# Replacements in an antibody Fv modelled against a Halorubrum protein adenylyltransferase

The target is a protein adenylyltransferase from Halorubrum, possibly a single domain of it: MGSLTPKLEQEYPISELSIFGSYARGEQESDSDLDILVAFDKPVTLFDLVRLENELAEELGIEVNLVTKDSLKPRIETRVRDELVTV

Starting Fv, with chains H: and L: each numbered sequentially (target residues carry no prefix): VH: EVQLVESGGGVVQPGGSLRLSCAASGFPFFLRNMSWIRQAPGKGLEWVSGIFGSRGILYYRDSVKGRFTISRDNSRKTLYLQMNSLRAEDTAVYYCARFKFPLISDRGNEYWGQGTTVTVSS VL: DIVMTQTPLSLPVTPGEPASISCRSNQDLLNPFGDLVLEWYLQKPGQSPRLLIYKASSRYSGVPDRFSGSGAGTDFTLRISRVEAEDVGVYYCMQSLEFLITFGQGTKVDIK

Folding the sequences together gives this model.
Amino acid sequence: MGSLTPKLEQEYPISELSIFGSYARGEQESDSDLDILVAFDKPVTLFDLVRLENELAEELGIEVNLVTKDSLKPRIETRVRDELVTV
Amino acid sequence: EVQLVESGGGVVQPGGSLRLSCAASGFPFFLRNMSWIRQAPGKGLEWVSGIFGSRGILYYRDSVKGRFTISRDNSRKTLYLQMNSLRAEDTAVYYCARFKFPLISDRGNEYWGQGTTVTVSS
Amino acid sequence: DIVMTQTPLSLPVTPGEPASISCRSNQDLLNPFGDLVLEWYLQKPGQSPRLLIYKASSRYSGVPDRFSGSGAGTDFTLRISRVEAEDVGVYYCMQSLEFLITFGQGTKVDIK
């Protein structure tokens, strides 16, 4: 993950990139998705997110779930923010 | 050595139903970003439906929406297309494919099956 | 819907000569990431389509360097610098800017 952050910021208008969920807590299993919270400097479409999610999954060799700040519900957002690991 | 193999094509009357399958082998992960593409005899390629992302977002071309249902079973590594209320214009070779979505590393490959033929005739 | 228009629809060629195929879209294909989401495919007789070019100009793995893609905005070109007999088939452009993926009509390339 660390080696990807400069590359992602170079190719994408990313303003934030953080890990949450089981990987952030160190509780991941072999079939766990990597949960990533992302924010962008400009508007992107849902399909743009799907493209980035696919690229990350291919690069990392694991399933990735890419989530934006705007897509978090308020109650879940608080829990996610408490566990974020910035990359 | 990733391989996609379609099956389930056949001859059916208008108004009938068929279920197409696309068996994937050599994939180490979920059937993300999978599509069905069809080609009527002597015609060009036409995208029909796709299932996208880890959450399985579904999209359909308007002419099949409400009649066709795309789904996947990741444990069996199989993509499905349930086709109901079939019409003569649905006659085509149906391909399954995983398109390349290269945004970061130019990694990832593109795969197509061999196609399965659907004929809708009275 | 994003409409993809190819010209010509039929292209007779002589082996060893260059060939060009044009593809136009009714919308700019530049995504917010700065990528032109335009792909080129070849469907050889009796075969499934094969990816040639992605992101308008990037050659897919295993594709000979005689194939090149160019263009921006709404106008794109596939060029074959020296046509070979094995290049016969139907060429398609495709956009993947949005969920509703669309193809051009196809350009049939045949030997004269």
């Amino acid at each position: 993950m660390g080696s990807l952050t400069p590359k992602l910021e170079q190719e994408y208008p990313i303003s934030e990139l953080s890990i949450f969920g089981s990987y952030a807590r160190g509780e991941q299993e072999s079939d766990s998705d990597l949960d990533i919270l992302v924010a962008f400097d400009k508007p992107v479409t849902l399909f743009d997110l799907v493209r980035l999610e696919n690229e990350l999954a291919e690069e990392l060799g694991i399933e990735v779930n890419l989530v934006t700040k705007d897509s978090l519900k308020p109650r879940i957002e608080t829990r996610v923010r408490d566990e974020l690991v910035t990359v | 050595e990733v391989q996609l193999v379609e099956s389930g094509g056949g001859v059916v009357q208008p108004g009938g139903s068929l279920r197409l399958s696309c068996a994937a082998s050599g994939f180490p992960f979920f059937l993300r970003n999978m599509s069905w593409i069809r080609q009527a005899p002597g015609k060009g390629l036409e995208w029909v439906s796709g299932i996208f992302g880890s959450r399985g977002i579904l999209y359909y071309r308007d002419s099949v929406k409400g009649r066709f249902t795309i789904s996947r079973d990741n444990s069996r590594k199989t993509l499905y297309l349930q086709m109901n209320s079939l019409r003569a214009e649905d006659t085509a070779v149906y391909y399954c494919a995983r398109f390349k979505f290269p945004l970061i590393s130019d990694r990832g490959n593109e795969y197509w099956g061999q196609g399965t033929t659907v004929t809708v005739s009275s | 819907d994003i409409v993809m228009t190819q010209t010509p629809l039929s292209l007779p060629v002589t082996p060893g000569e260059p060939a060009s195929i044009s593809c136009r879209s009714n919308q700019d294909l530049l995504n917010p990431f700065g990528d032109l989401v335009l792909e080129w495919y070849l469907q050889k007789p009796g075969q499934s389509p094969r990816l040639l070019i992605y992101k308008a100009s990037s050659r897919y793995s295993g594709v000979p360097d005689r194939f090149s893609g160019s263009g921006a905005g709404t106008d794109f070109t596939l060029r074959i610098s020296r046509v070979e007999a094995e290049d016969v088939g139907v060429y398609y452009c495709m956009q993947s800017l949005e969920f509703l993926i669309t193809f051009g009509q196809g350009t049939k390339v045949d030997i004269k």

All structures and outcomes here are computed predictions, and none is a laboratory measurement.

## H:R55N and H:D106R

This mutant is predicted to be very harmful. In the starting design, CDR-H2 residue H:R55 hydrogen-bonds to N65, while H:D106 in CDR-H3 has no stable partner. The mutant cannot be placed reliably on the target, so the cause is unclear.

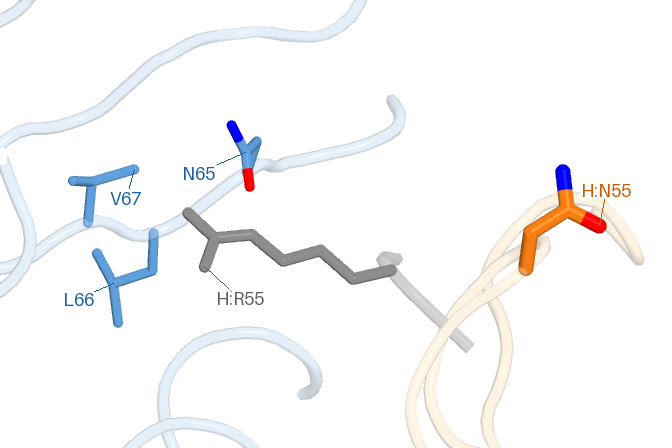
H:R55N near N65, L66 and V67, overlaid on the earlier pose, with the old side chain gray, the new one orange and target residues blue. These views use one predicted model apiece and draw its polar contacts as dashes; only those that persist from model to model count as bonds in the text.

## H:R32I and H:S105L

Predicted binding is sharply reduced. H:R32 in CDR-H1 bonds to N54 and forms a salt bridge with E63, and H:S105 in CDR-H3 hydrogen-bonds to E55 and E59. The mutant's pose is uncertain, but neither aliphatic side chain could make these polar bonds.

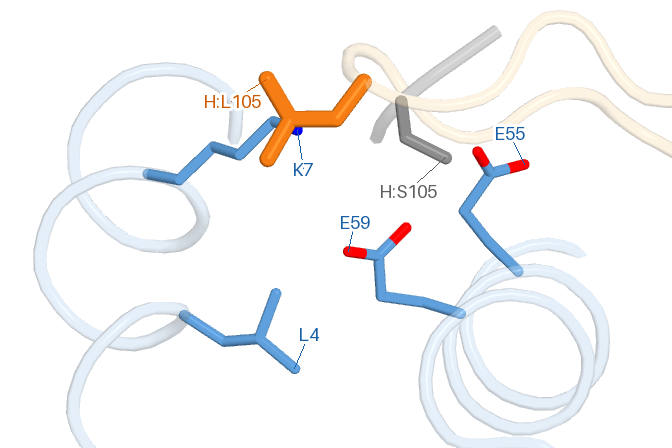
H:S105L near K7, E55 and E59, overlaid on the earlier pose.

## H:F29V and H:S54D

The pair is predicted to be harmful. H:F29 only grazes E58 and E63, whereas H:S54 hydrogen-bonds to E53 and the V64 backbone. No dependable pose emerges, though an aspartate beside E53 would plausibly be repelled.

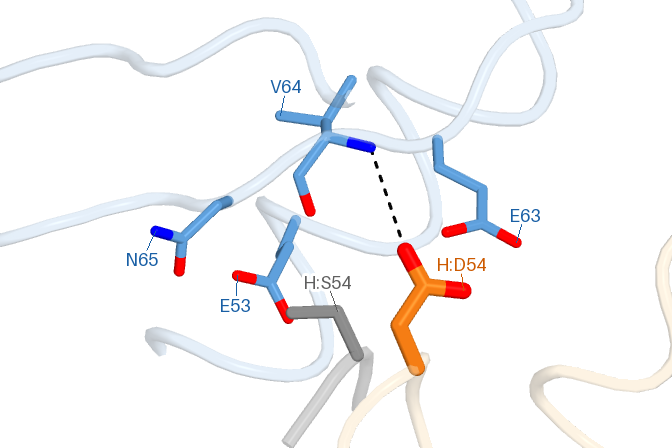
H:S54D with E53, V64 and N65.

## H:F101K and L:V37W

Predicted binding is greatly reduced, and the pose is unresolved. H:F101 in CDR-H3 lies against F47, R51 and N54, and L:V37 in CDR-L1 also meets R51. Lysine may bring unwelcome positive charge to that arginine, and tryptophan may crowd it.

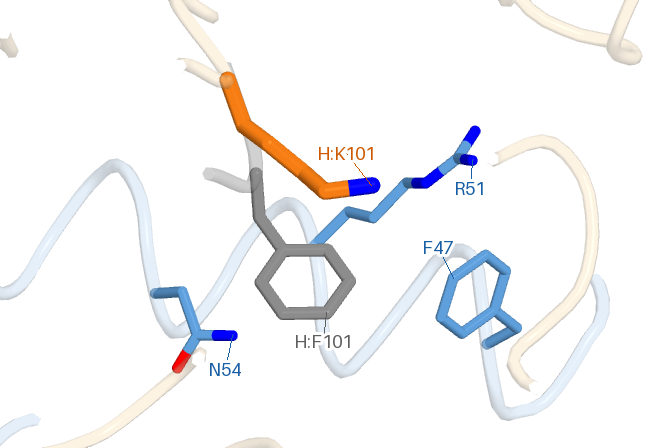
H:F101K with F47, R51 and N54.

## H:P102I and H:R107G

These CDR-H3 replacements are predicted to be harmful. H:P102 lightly contacts R51 and E55, while H:R107 forms a salt bridge with E59. Glycine cannot keep that bridge, a possible cause, although the mutant has no trustworthy pose.

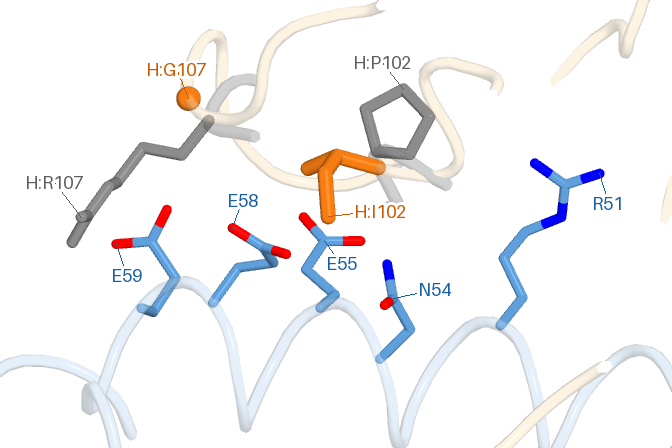
H:P102I and H:R107G with R51, E55 and E59.

## H:R98G and H:F101V

Predicted binding is much reduced. Glycine removes the charge that pairs H:R98 with E58, and valine may be too short to span F47, R51 and N54 as H:F101 does. Without a credible pose, both remain inferences.

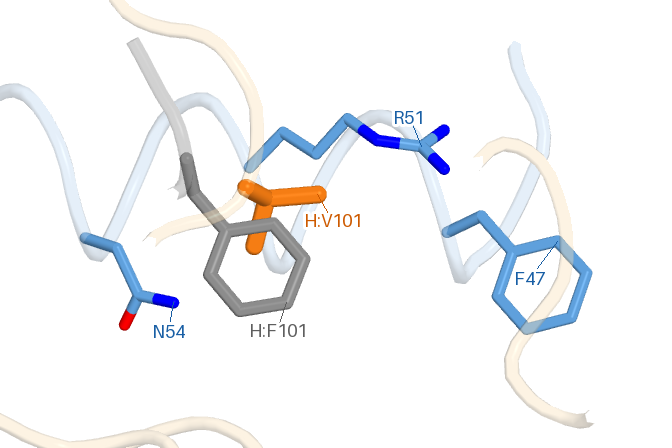
H:F101V with F47, R51 and N54.

## H:S105Q and L:F33I

The combination is predicted to be very harmful. L:F33 in CDR-L1 nestles among Y12, P13, F40, D48 and L52, a largely nonpolar patch that isoleucine may fill poorly. Glutamine may be too long to reproduce the bonds from H:S105 to E55 and E59. The mutant's placement is again uncertain.

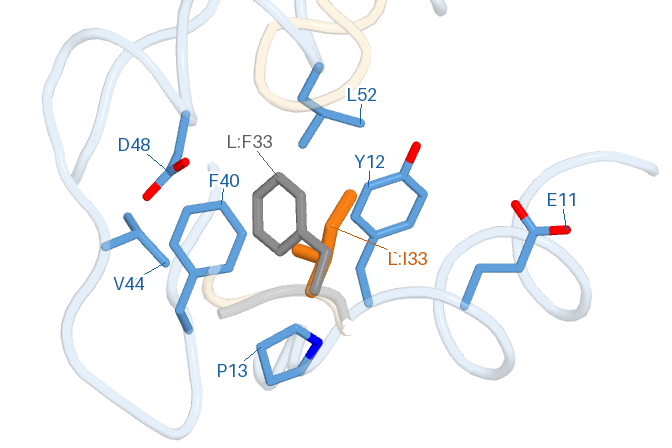
L:F33I near Y12, P13, F40 and L52, overlaid on the earlier pose.

## H:I104N and L:E98D

Predicted binding is improved, and this mutant becomes the running best. H:I104 in CDR-H3 rests against K7, L8, Y12 and E55, with backbone bonds to the last two. Asparagine gives up that packing but hydrogen-bonds to Y12 and retains the backbone bond to E55, so a small polar group may suit this partly charged site. Position L:98 brushes F47 both before and after, and its contribution is unknown.

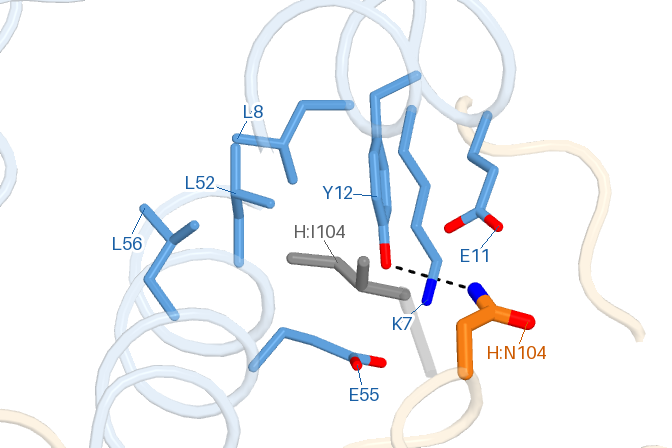
H:I104N with K7, L8, Y12 and E55.

## H:F101M and H:G108D

Together these are predicted to be helpful, and both are carried forward. H:M101 keeps contact with F47 and N54, loses V50 and gains a backbone hydrogen bond to R51. Methionine is uncharged, unlike lysine, and longer than valine, which may explain its fit. H:D108 presses against E58, which glycine scarcely reached and which H:R107 stops contacting. That meeting of two acids does not obviously explain the gain.

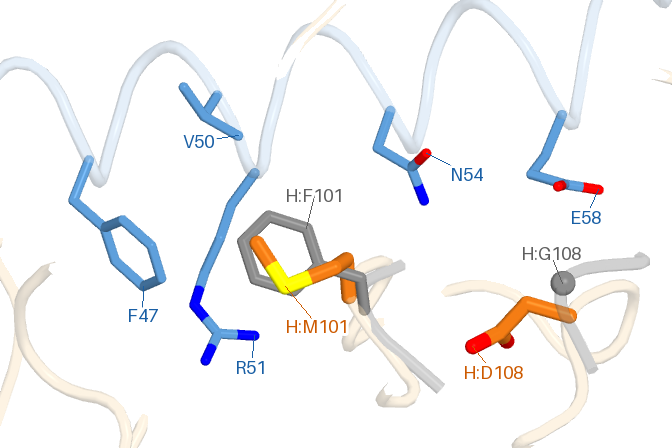
H:F101M and H:G108D with F47, R51, N54 and E58.

## H:P102A and L:P32S

Predicted binding is improved, giving a new running best. L:S32 in CDR-L1 preserves proline's contacts with V44 and D48 and adds hydrogen bonds to K42, D48 and the T45 backbone. Serine offers a hydroxyl and a backbone NH that proline lacks, a likely advantage along this target loop. H:A102 keeps E55 but leaves N54, which H:R98 now bonds. Neither replacement is tested alone.

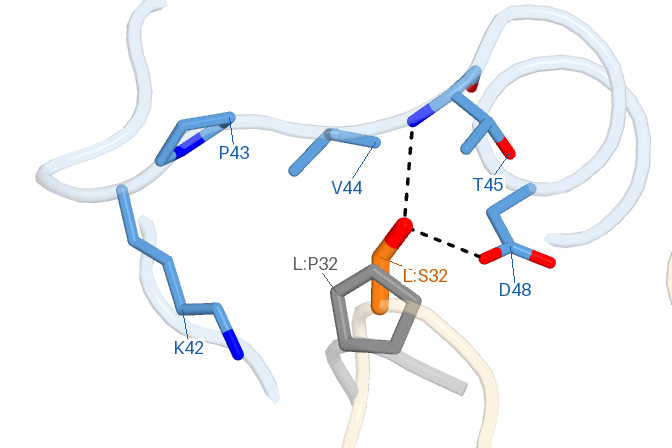
L:P32S with K42, V44, T45 and D48.

## H:F30N and L:S96T

Predicted binding is essentially unchanged, and the running best stays. H:N30 in CDR-H1 retains the contact and backbone bond to E63, which apparently need no aromatic ring. L:T96 in CDR-L3 keeps a hydroxyl and bonds to R51 as serine does.

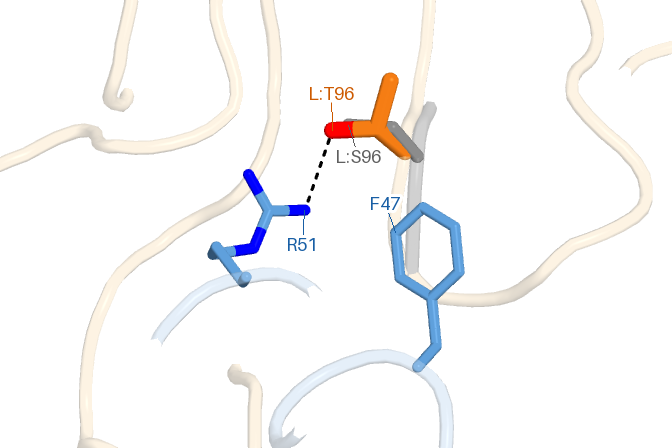
L:S96T with F47 and R51.

## H:G53V and H:L103F

This pair is predicted to be harmful. H:F103 meets R51 just as leucine does. H:G53 in CDR-H2 skims V50 and E53, but valine finds no lasting contact. The backbone bonds from H:F30 to E63 and from H:S54 to E53 disappear, as does the H:S54 bond to N65, suggesting that added bulk disturbs the loop.

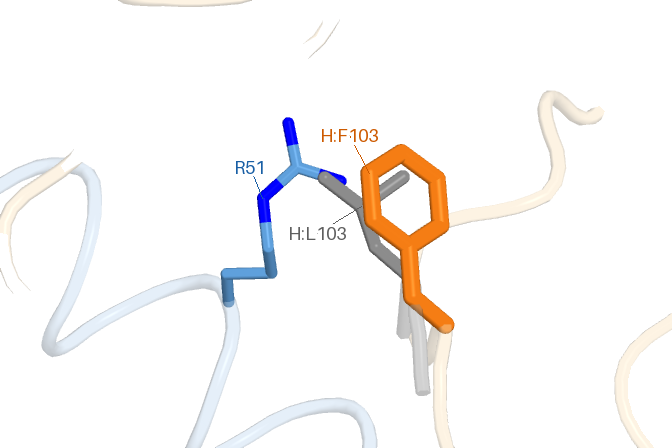
H:L103F with R51.

## H:F29Y and H:G53L

Predicted binding is reduced. In the running best, H:F29 covers A57, E58 and G61, whereas tyrosine moves to E63. H:L53 gains contact with L46, L49, V50 and E53, yet H:F30 loses E63 and H:S54 loses a bond to E53. As with valine, a side chain at H:53 may cost its neighbours their hydrogen bonds.

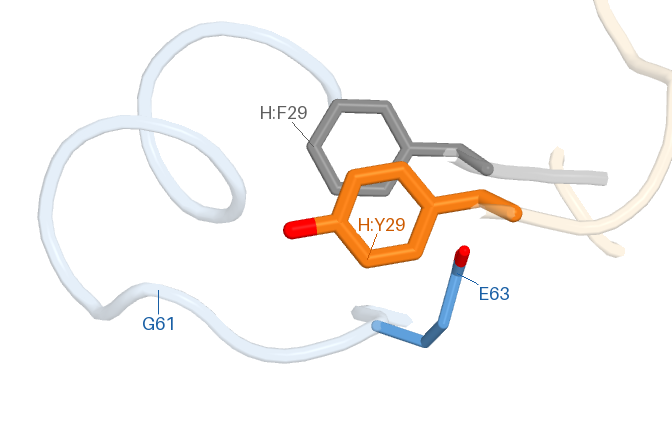
H:F29Y with G61 and E63, with the old binder overlaid on the new pose.

## H:R55N and H:L58I

These CDR-H2 replacements are predicted to be harmless, but are not kept. In the running best, H:R55 merely grazes L46, and asparagine similarly grazes N65. Position H:58 has no consistent contact either way. This hints that H:D106R caused the first mutant's loss, although H:R55 was bonded to N65 in that background.

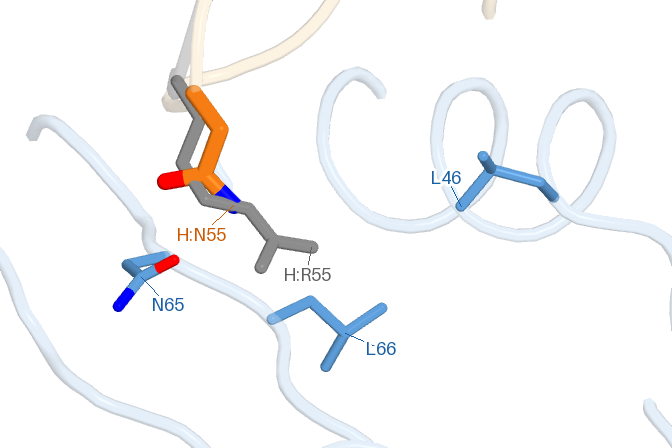
H:R55N with L46, N65 and L66.

## H:F52L and L:L97M

Predicted binding is strongly reduced. H:L52 in CDR-H2 keeps phenylalanine's contact with F47 and adds V50, while L:97 in CDR-L3 stays marginal to F47 and D48. The H:F30 bond to E63 and the H:S54 bond to N65 are lost. The aromatic ring may help position these loops, but the contacts explain so large a drop only in part.

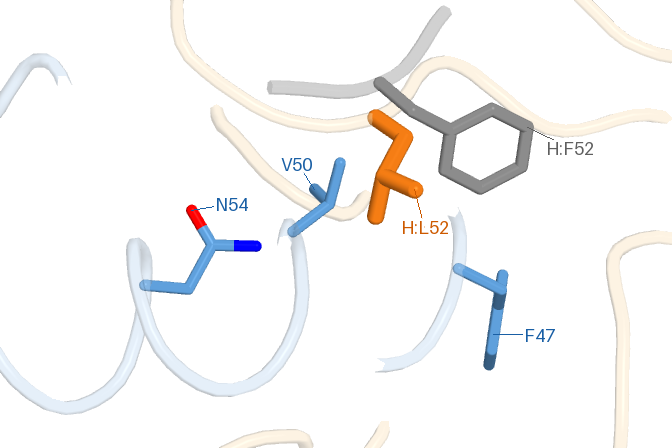
H:F52L with F47, V50 and N54.

## H:N109Y and L:N31F

The mutant is predicted to be very harmful. H:N109 in CDR-H3 hydrogen-bonds to E58, and L:N31 in CDR-L1 to D48. Tyrosine makes no persistent contact, and phenylalanine lies against Y12, D48 and R51 without the bond. H:N104 also releases Y12. The added packing seems a poor substitute for amides paired with carboxylates.

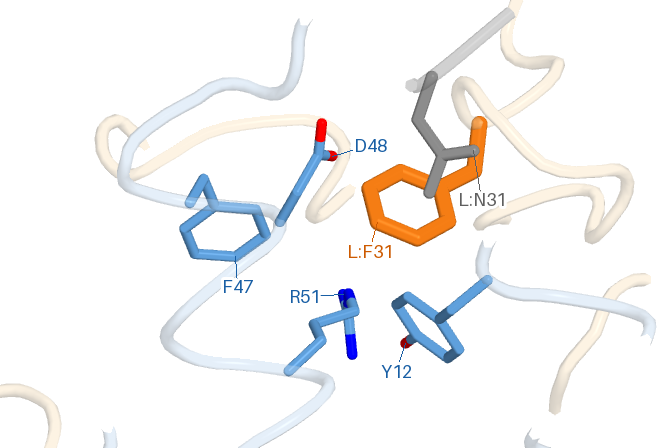
L:N31F with Y12, D48 and R51.

## L:N31D and L:L97E

Predicted binding is greatly reduced. L:D31 gains a salt bridge with R51, but sets a negative charge beside D48, where asparagine formed a hydrogen bond. L:E97 remains peripheral, near F47. H:D108 also comes close to the like-charged E58, so repulsion may outweigh the new bridge.

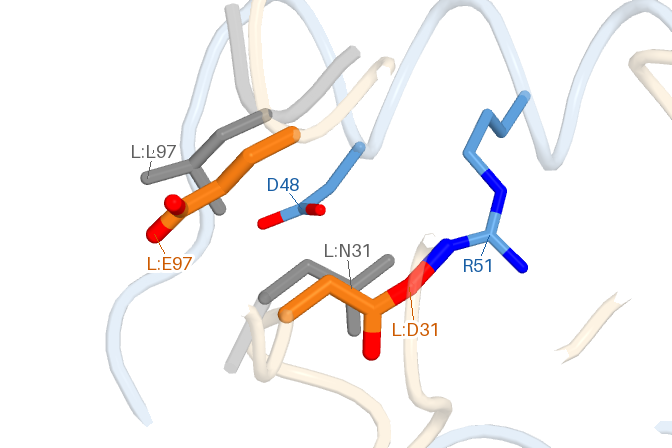
L:N31D and L:L97E with D48 and R51.

## H:N104G and L:N31A

These replacements are predicted to be very harmful. H:G104 loses the Y12 bond and only brushes E11 and E55, while L:A31 loses D48. Every mutant that replaces L:N31 fares much worse, consistent with a need for its amide, although each carries a second change.

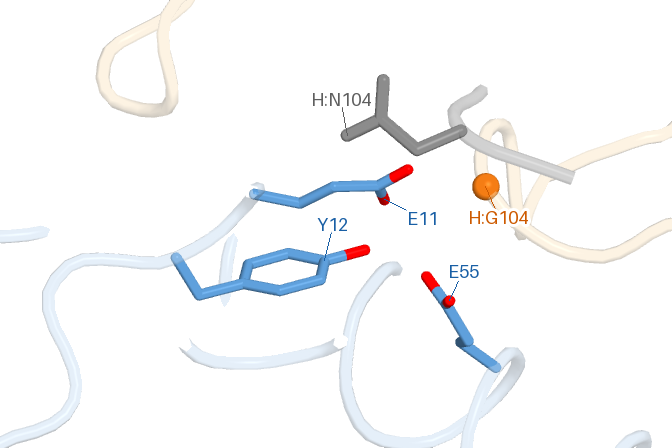
H:N104G with E11, Y12 and E55.

## The overall best design

The best design carries H:F101M, H:P102A, H:I104N, H:G108D, L:P32S and L:E98D. Its predicted binding is greatly improved over the start, and confidence in its modelled interface is moderate.

Final sequence: VH: EVQLVESGGGVVQPGGSLRLSCAASGFPFFLRNMSWIRQAPGKGLEWVSGIFGSRGILYYRDSVKGRFTISRDNSRKTLYLQMNSLRAEDTAVYYCARFKMALNSDRDNEYWGQGTTVTVSS VL: DIVMTQTPLSLPVTPGEPASISCRSNQDLLNSFGDLVLEWYLQKPGQSPRLLIYKASSRYSGVPDRFSGSGAGTDFTLRISRVEAEDVGVYYCMQSLDFLITFGQGTKVDIK

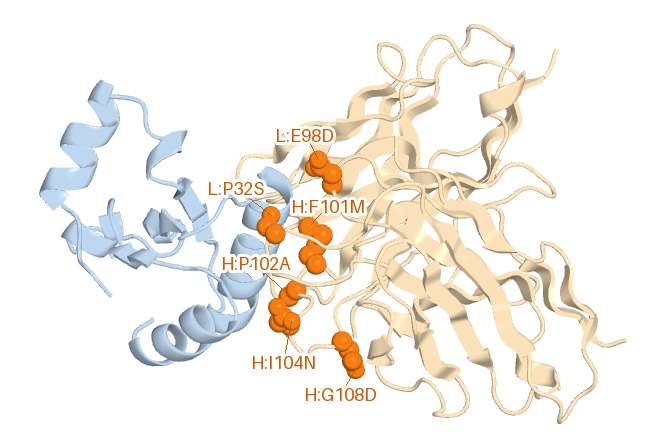
The final complex, with the target pale blue, the binder pale orange and side chains that differ from the start as orange spheres.

## What the predictions favor

The interface centres on the target helix running from L46 to E59 and its flanking loops. Because replacements come in pairs, preferences at single positions are inferences.

The acidic residues appear to want positive charges or neutral hydrogen-bond donors. H:R32, H:R98 and H:R107 pair with E63, E58 and E59, respectively. L:N31 and L:S32 bond to D48, H:S54 to E53 and H:N109 to E58. Other small polar residues serve Y12 (H:N104), N54 (H:N33) and R51 (serine or threonine at L:96).

The nonpolar patches favor hydrophobic cover: L:F33 at Y12, P13 and L52, H:F52 and L:F99 at F47, and H:F29 at A57 and G61. A long, uncharged side chain such as methionine suits H:101, across F47, R51 and N54. Positions H:30, H:55 and H:58 tolerate the changes tried in the improved background.

The predictions disfavor bulk at H:53, acids at L:31 or H:54, lysine or valine at H:101, and loss of the salt-bridging arginines. Extra packing is generally not favored when it costs existing hydrogen bonds to the target's acidic residues.